Biochemist: The target is a carrier domain-containing protein from Actinomycetes, possibly just one domain of it.

Target sequence: MTTSASRTLTDTDFAALLHGVGLDRRRGPESWSTTFADLDLDSLARVELASRIKGRLGVEVEDRVTADSTPAEVLDLVNDLAGARAGLA

Starting minibinder, 92 residues: SMDNVEGLTLEEAVAALRAKAESWMALVERQFRKIERENPGDEAAIEAKKEDMLRQVRWNVRRMAKRLREEAGLSEEEAAVIEAVQEELVAQ

What is the site like?

Structural biologist: Target Leu44 and Val47 form a hydrophobic patch beside Ser43, flanked by acidic Asp40, Asp42, Glu48, Glu62 and Asp63. The binder's first two helices face it. All structures and binding effects here are computed predictions, not experimental measurements.

Biochemist: In the first round, which way does the binder mutation pair Lys20→Tyr/Gln56→Val push binding?

Structural biologist: Sharply downward, in the prediction, with no reliable pose. Binder Lys20 loses the charge that pairs with target Glu48, and valine cannot replace Gln56's hydrogen bonds to target Ser43 and the Leu44 backbone. Either loss could matter.

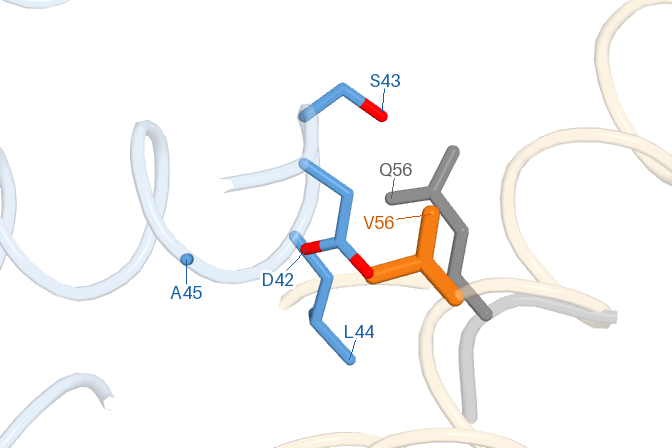
Gln56→Val overlaid on the earlier pose near target Asp42, Ser43 and Leu44, with the old side chain gray, the new orange and target residues blue. Dashes in these pictures mark polar contacts in a single prediction; the text follows the consensus of the predictions, so the two can differ.

Biochemist: Does Val57→Trp/Trp59→Arg leave affinity intact?

Structural biologist: No, predicted affinity actually rises greatly, making this the best design so far. On binder helix 2, Trp59 only grazes target Asp42, whereas arginine forms salt bridges with both Asp40 and Asp42. Binder Trp57 touches target Leu44 less than valine does, while binder Val28 gains packing there and Gln56 loses it. Charge pairing seems the likelier explanation, though neither mutation is isolated.

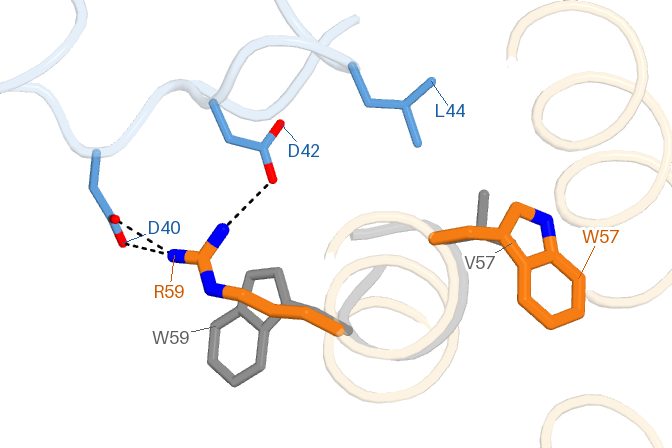
Trp59→Arg and Val57→Trp with target Asp40, Asp42 and Leu44.

Biochemist: What does Asn4→Tyr/Gln31→Asn/Asn60→Phe do to that design's affinity?

Structural biologist: Lowers it steeply in the model, leaving no dependable pose. Binder Asn4 has no steady contact, but Gln31 reaches target Val47 and Glu62, and binder Asn60 hydrogen-bonds to target Asp42. A phenyl ring may sit poorly beside that carboxylate.

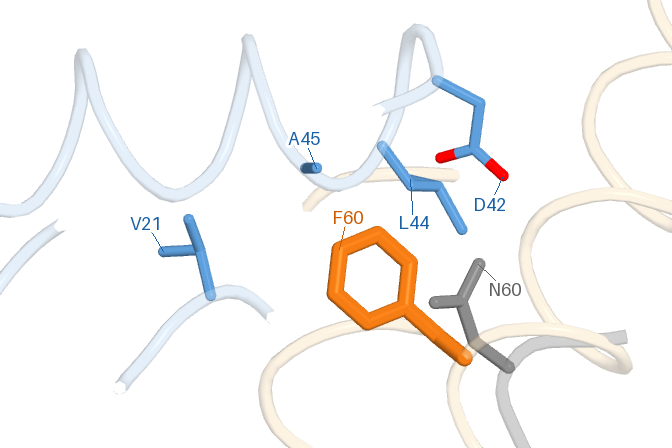
Asn60→Phe with target Val21, Asp42, Leu44 and Ala45.

Biochemist: How's binding affected by Asp3→His/Gln31→Met?

Structural biologist: Very negatively, by prediction, and the placement becomes uncertain. Asp3, in a binder loop, only brushes target Gly20. Methionine could preserve packing on target Val47, though not the hydrogen bond to Glu62. These contacts don't readily explain so large a drop.

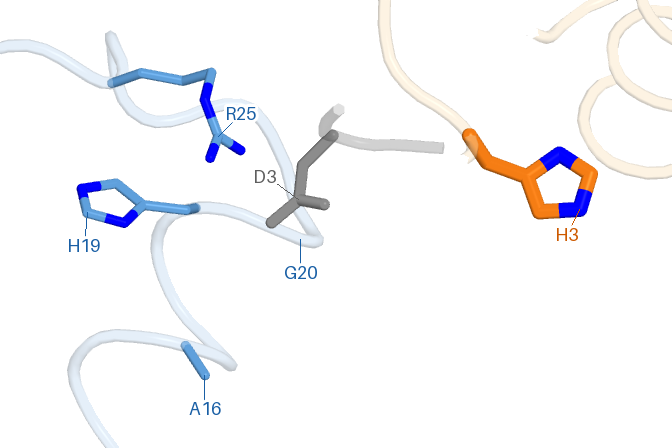
Asp3→His overlaid on the earlier pose near target His19, Gly20 and Arg25.

Biochemist: True or false: Asp3→His/Gln56→Phe strengthens binding.

Structural biologist: False; predicted binding weakens. Binder His3 finds no steady partner. Phe56 lies against target Asp42 and Ser43 but gives up glutamine's hydrogen bonds, suggesting this spot prefers a polar group. New contacts elsewhere, including binder Arg67 with the target's His19 backbone, apparently don't compensate.

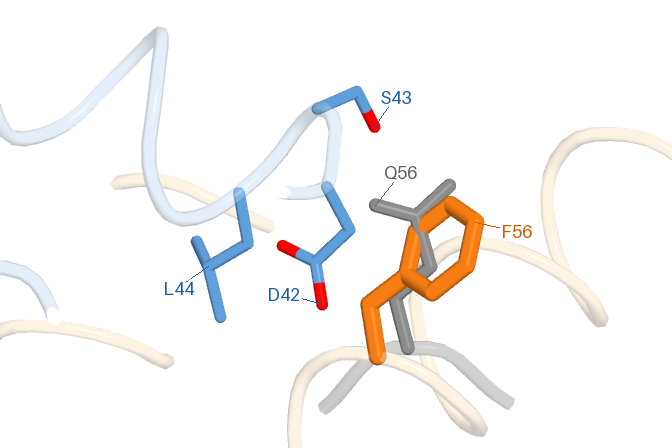
Gln56→Phe with target Asp42, Ser43 and Leu44.

Biochemist: In which direction does Lys34→Trp/Arg63→His push binding?

Structural biologist: Far downward, the model says, with no trustworthy pose. Lys34, on binder helix 1, bridges to target Glu62 and Asp63, while binder Arg63 only skims target Gly22 and Asp40. Removing positive charge near these acids plausibly hurts.

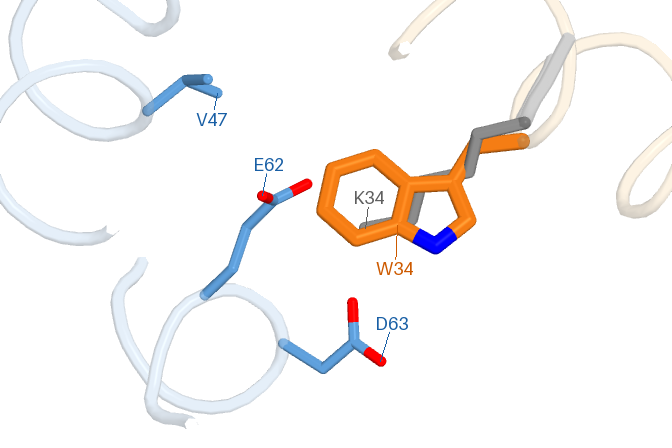
Lys34→Trp overlaid on the earlier pose near target Val47, Glu62 and Asp63.

Biochemist: Does Val28→Met/Lys34→Tyr leave affinity intact?

Structural biologist: No, computed affinity plunges, and no clear pose emerges. Again an aromatic ring replaces the lysine serving target Glu62 and Asp63. Methionine might also crowd target Leu44, where binder Val28 packs.

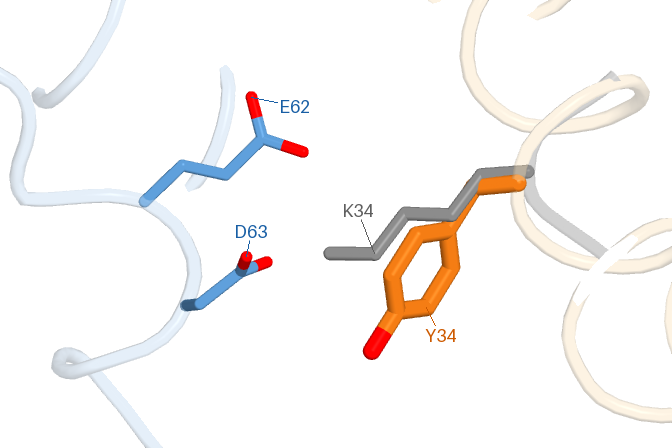
Lys34→Tyr overlaid on the earlier pose near target Glu62 and Asp63.

Biochemist: What does Asn4→Asp/Leu27→Tyr/Arg67→Lys do to affinity?

Structural biologist: Lowers it greatly in the prediction, leaving the pose unresolved. Binder Asn4 and Arg67 make little or no contact, but Leu27 nestles among target Leu44, Val47 and Glu48. Tyrosine may be too large there.

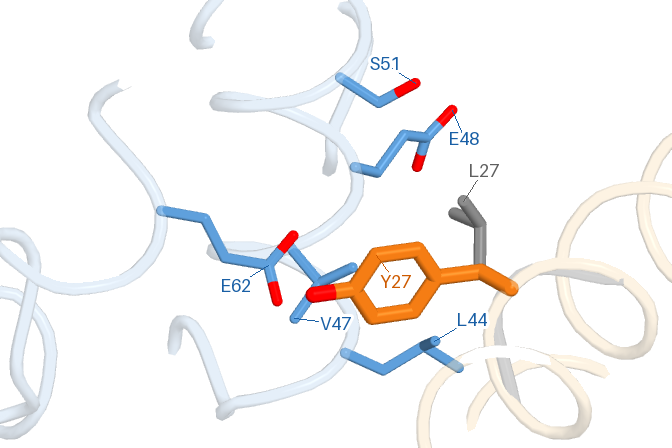
Leu27→Tyr overlaid on the earlier pose near target Leu44, Val47 and Glu48.

Biochemist: How's binding affected by Trp24→Val/Val28→Glu/Gln31→Tyr?

Structural biologist: Very negatively, as modelled, without a convincing pose. Binder Trp24 and Val28 both cover target Leu44, so shrinking one and charging the other could spoil that hydrophobic contact. The effect of replacing binder Gln31, beside target Val47 and Glu62, can't be separated out.

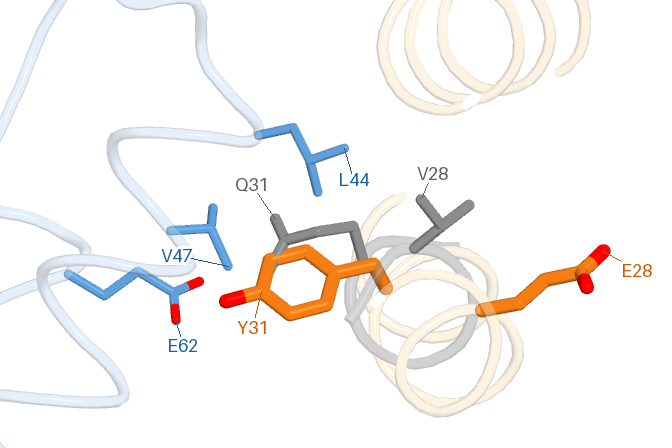
Gln31→Tyr and Val28→Glu overlaid on the earlier pose near target Leu44, Val47 and Glu62.

Biochemist: True or false: Gln31→Tyr/Gln56→Asn/Trp57→Leu strengthens binding.

Structural biologist: True, predicted binding improves, and all three carry forward. Binder Tyr31 rests on target Val47 without the hydrogen bond to Glu62, so that bond looks dispensable. Binder Asn56 keeps a hydrogen bond to target Ser43 but drops the backbone ones. Binder Leu57 packs against target Leu44 as binder Leu27 and Val28 lose that contact, and binder Asp52 and Met53 now reach target Ser43. No single mutation can take the credit.

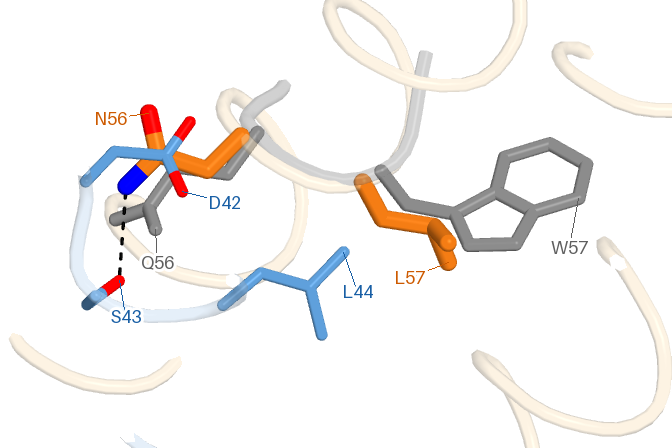
Gln56→Asn and Trp57→Leu with target Asp42, Ser43 and Leu44.

Biochemist: In which direction does Arg30→Glu/Asn56→Gln push binding?

Structural biologist: Steeply downward, by prediction. Binder position 30, on helix 1, loses its salt bridge to target Glu62. Binder Gln56 regains hydrogen bonds to the target's Ser43 and Leu44 backbone, while binder Asp52 loses its bond to Ser43. Extra hydrogen bonds at one position don't guarantee a better design.

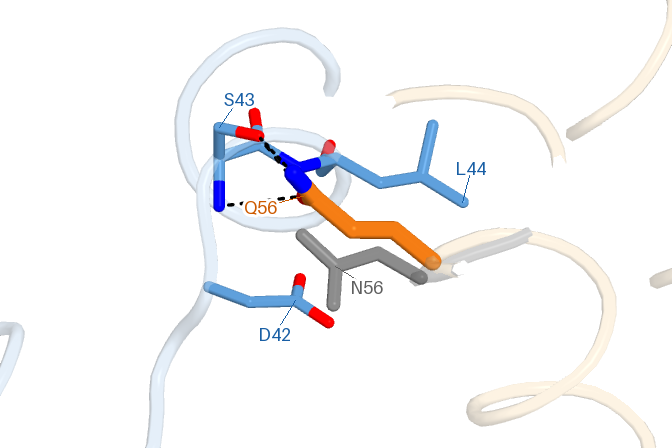
Asn56→Gln with target Asp42, Ser43 and Leu44.

Biochemist: Does Trp24→Leu/Leu57→Trp leave affinity intact?

Structural biologist: No, modelled affinity actually increases, and this becomes the best design so far. Binder Leu24 stays on target Leu44 and trades a hydrogen bond to Glu48 for packing. Binder Trp57 keeps the Leu44 contact, and binder Val28 recovers it. Binder Asp3 pairs with target Arg52 and binder Lys20 bonds to the target's Gly20 backbone, while some contacts with target Ser43 and Glu62 go. Moving bulk between the helices may seat them better.

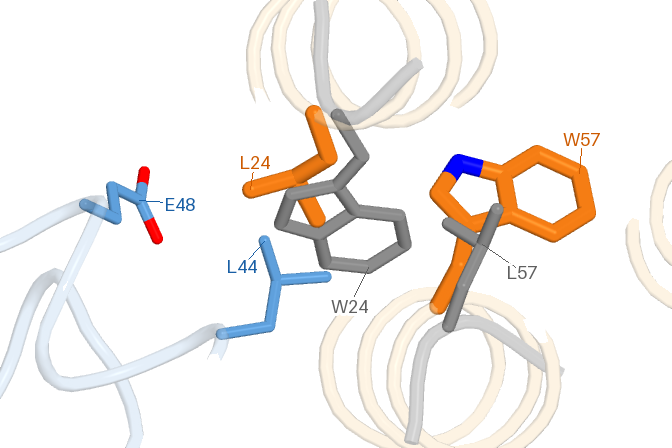
Trp24→Leu and Leu57→Trp with target Leu44 and Glu48.

Biochemist: What does Arg30→Lys/Met53→Val do to affinity?

Structural biologist: Cuts it severely in the model, with no settled pose. Lysine retains the charge facing target Glu62, but valine is shorter than binder Met53 and less suited to a helix. It may fail to reach target Leu44.

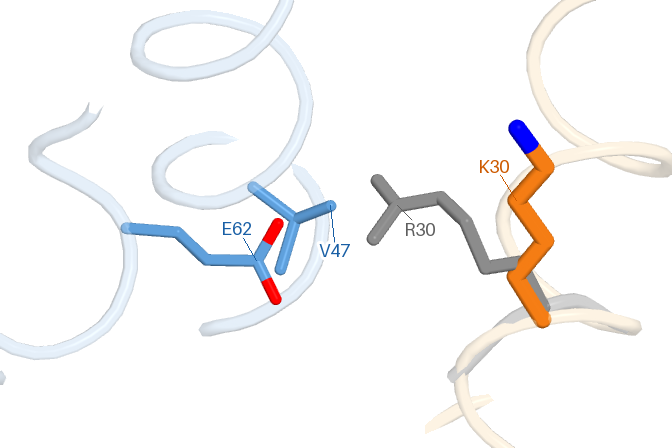
Arg30→Lys overlaid on the earlier pose near target Val47 and Glu62.

Biochemist: How's binding affected by Leu24→Arg/Glu71→Tyr?

Structural biologist: Very negatively, according to the prediction, which cannot place the binder reliably. Arginine brings charge to where binder Leu24 meets target Leu44, and tyrosine cannot keep binder Glu71's salt bridge to target Arg25. Both could contribute.

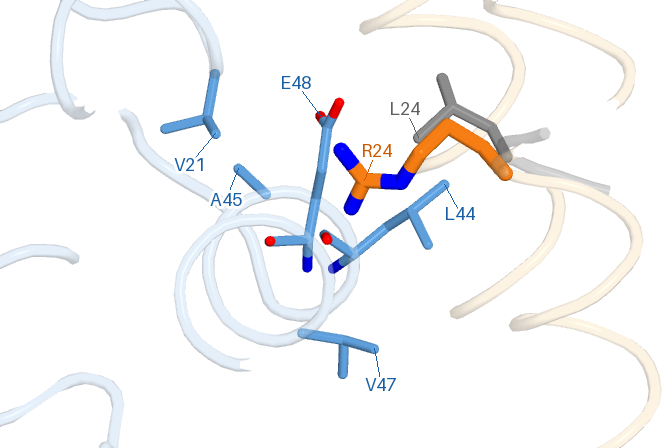
Leu24→Arg overlaid on the earlier pose near target Leu44, Val47 and Glu48.

Biochemist: True or false: Leu27→Arg/Arg30→Leu strengthens binding.

Structural biologist: False; expected binding is much weaker and the pose uncertain. Binder Leu27 fits against target Val47, Glu48 and Ser51, where a long charged chain may not. Binder Arg30's pairing with target Glu62 is also removed.

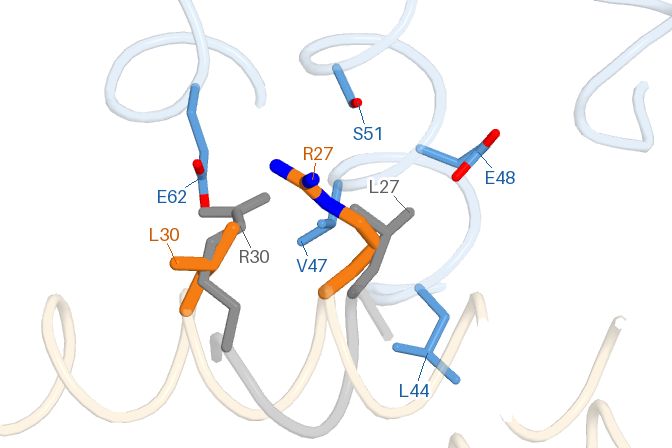
Leu27→Arg and Arg30→Leu overlaid on the earlier pose near target Val47, Glu48, Ser51 and Glu62.

Biochemist: In which direction does Leu24→Tyr/Asn60→Trp/Arg63→Asn push binding?

Structural biologist: Far downward, as computed, with no credible pose. In the best design so far, binder Asn60 hydrogen-bonds to target Asp42, and binder Arg63 engages target Asp40 and the Gly22 backbone. Disrupting that network is a plausible cause. Binder position 24 has accommodated a ring before, though one might now crowd target Leu44.

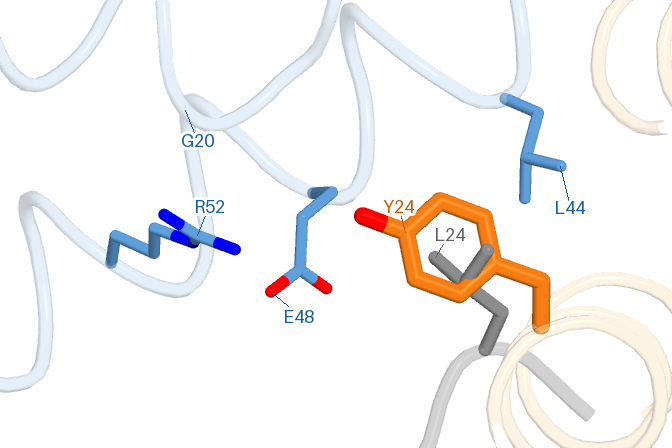
Leu24→Tyr with target Gly20, Leu44, Glu48 and Arg52.

Biochemist: Does Arg30→Glu/Ala79→Lys leave affinity intact?

Structural biologist: Yes, predicted affinity is about the same, and the pair isn't carried forward. The salt bridge to target Glu62 disappears, as does binder Tyr31's packing on target Val47. Binder position 79, on helix 3, has no steady contact either way. Arg30 thus seems dispensable, which casts suspicion on the mutations accompanying its earlier replacements, including Asn56→Gln, though that one had a different background.

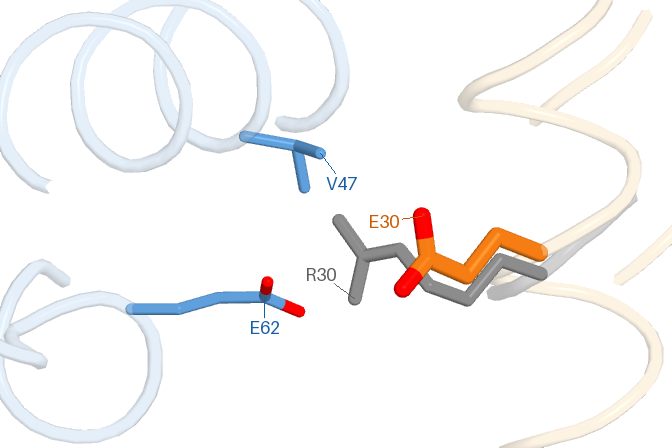
Arg30→Glu with target Val47 and Glu62.

Biochemist: Which design is best overall?

Structural biologist: The one differing from the start by Trp24→Leu/Gln31→Tyr/Gln56→Asn/Val57→Trp/Trp59→Arg. It is predicted to bind far better, with a confidently modelled interface.

Its sequence: SMDNVEGLTLEEAVAALRAKAESLMALVERYFRKIERENPGDEAAIEAKKEDMLRNWRRNVRRMAKRLREEAGLSEEEAAVIEAVQEELVAQ

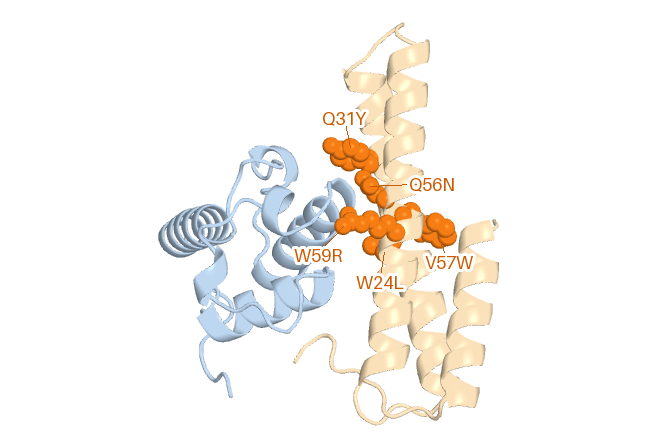
The whole final complex, with the target pale blue, the binder pale orange and side chains that differ from the start as orange spheres.

Biochemist: So what does this target want from a binder?

Structural biologist: The predictions favor hydrophobic cover for target Leu44 from binder Leu24, Val28, Met53 and Trp57, with binder Leu27 and Tyr31 against target Val47. They favor small polar side chains, binder Asn56 and Asn60, beside target Ser43 and Asp42.

Around that core they favor opposite charges: binder Arg59 and Arg63 at the target's Asp40–Asp42 loop, binder Lys20 at target Glu48, binder Lys34 at target Asp63, and binder Glu71 at target Arg25. Binder Arg30 appears less important.

Because mutations come in groups, what to avoid is inferred: charge at binder positions 24, 27 or 28, a shorter side chain at 53, and aromatic rings at 20, 27, 34, 56, 60 or 71.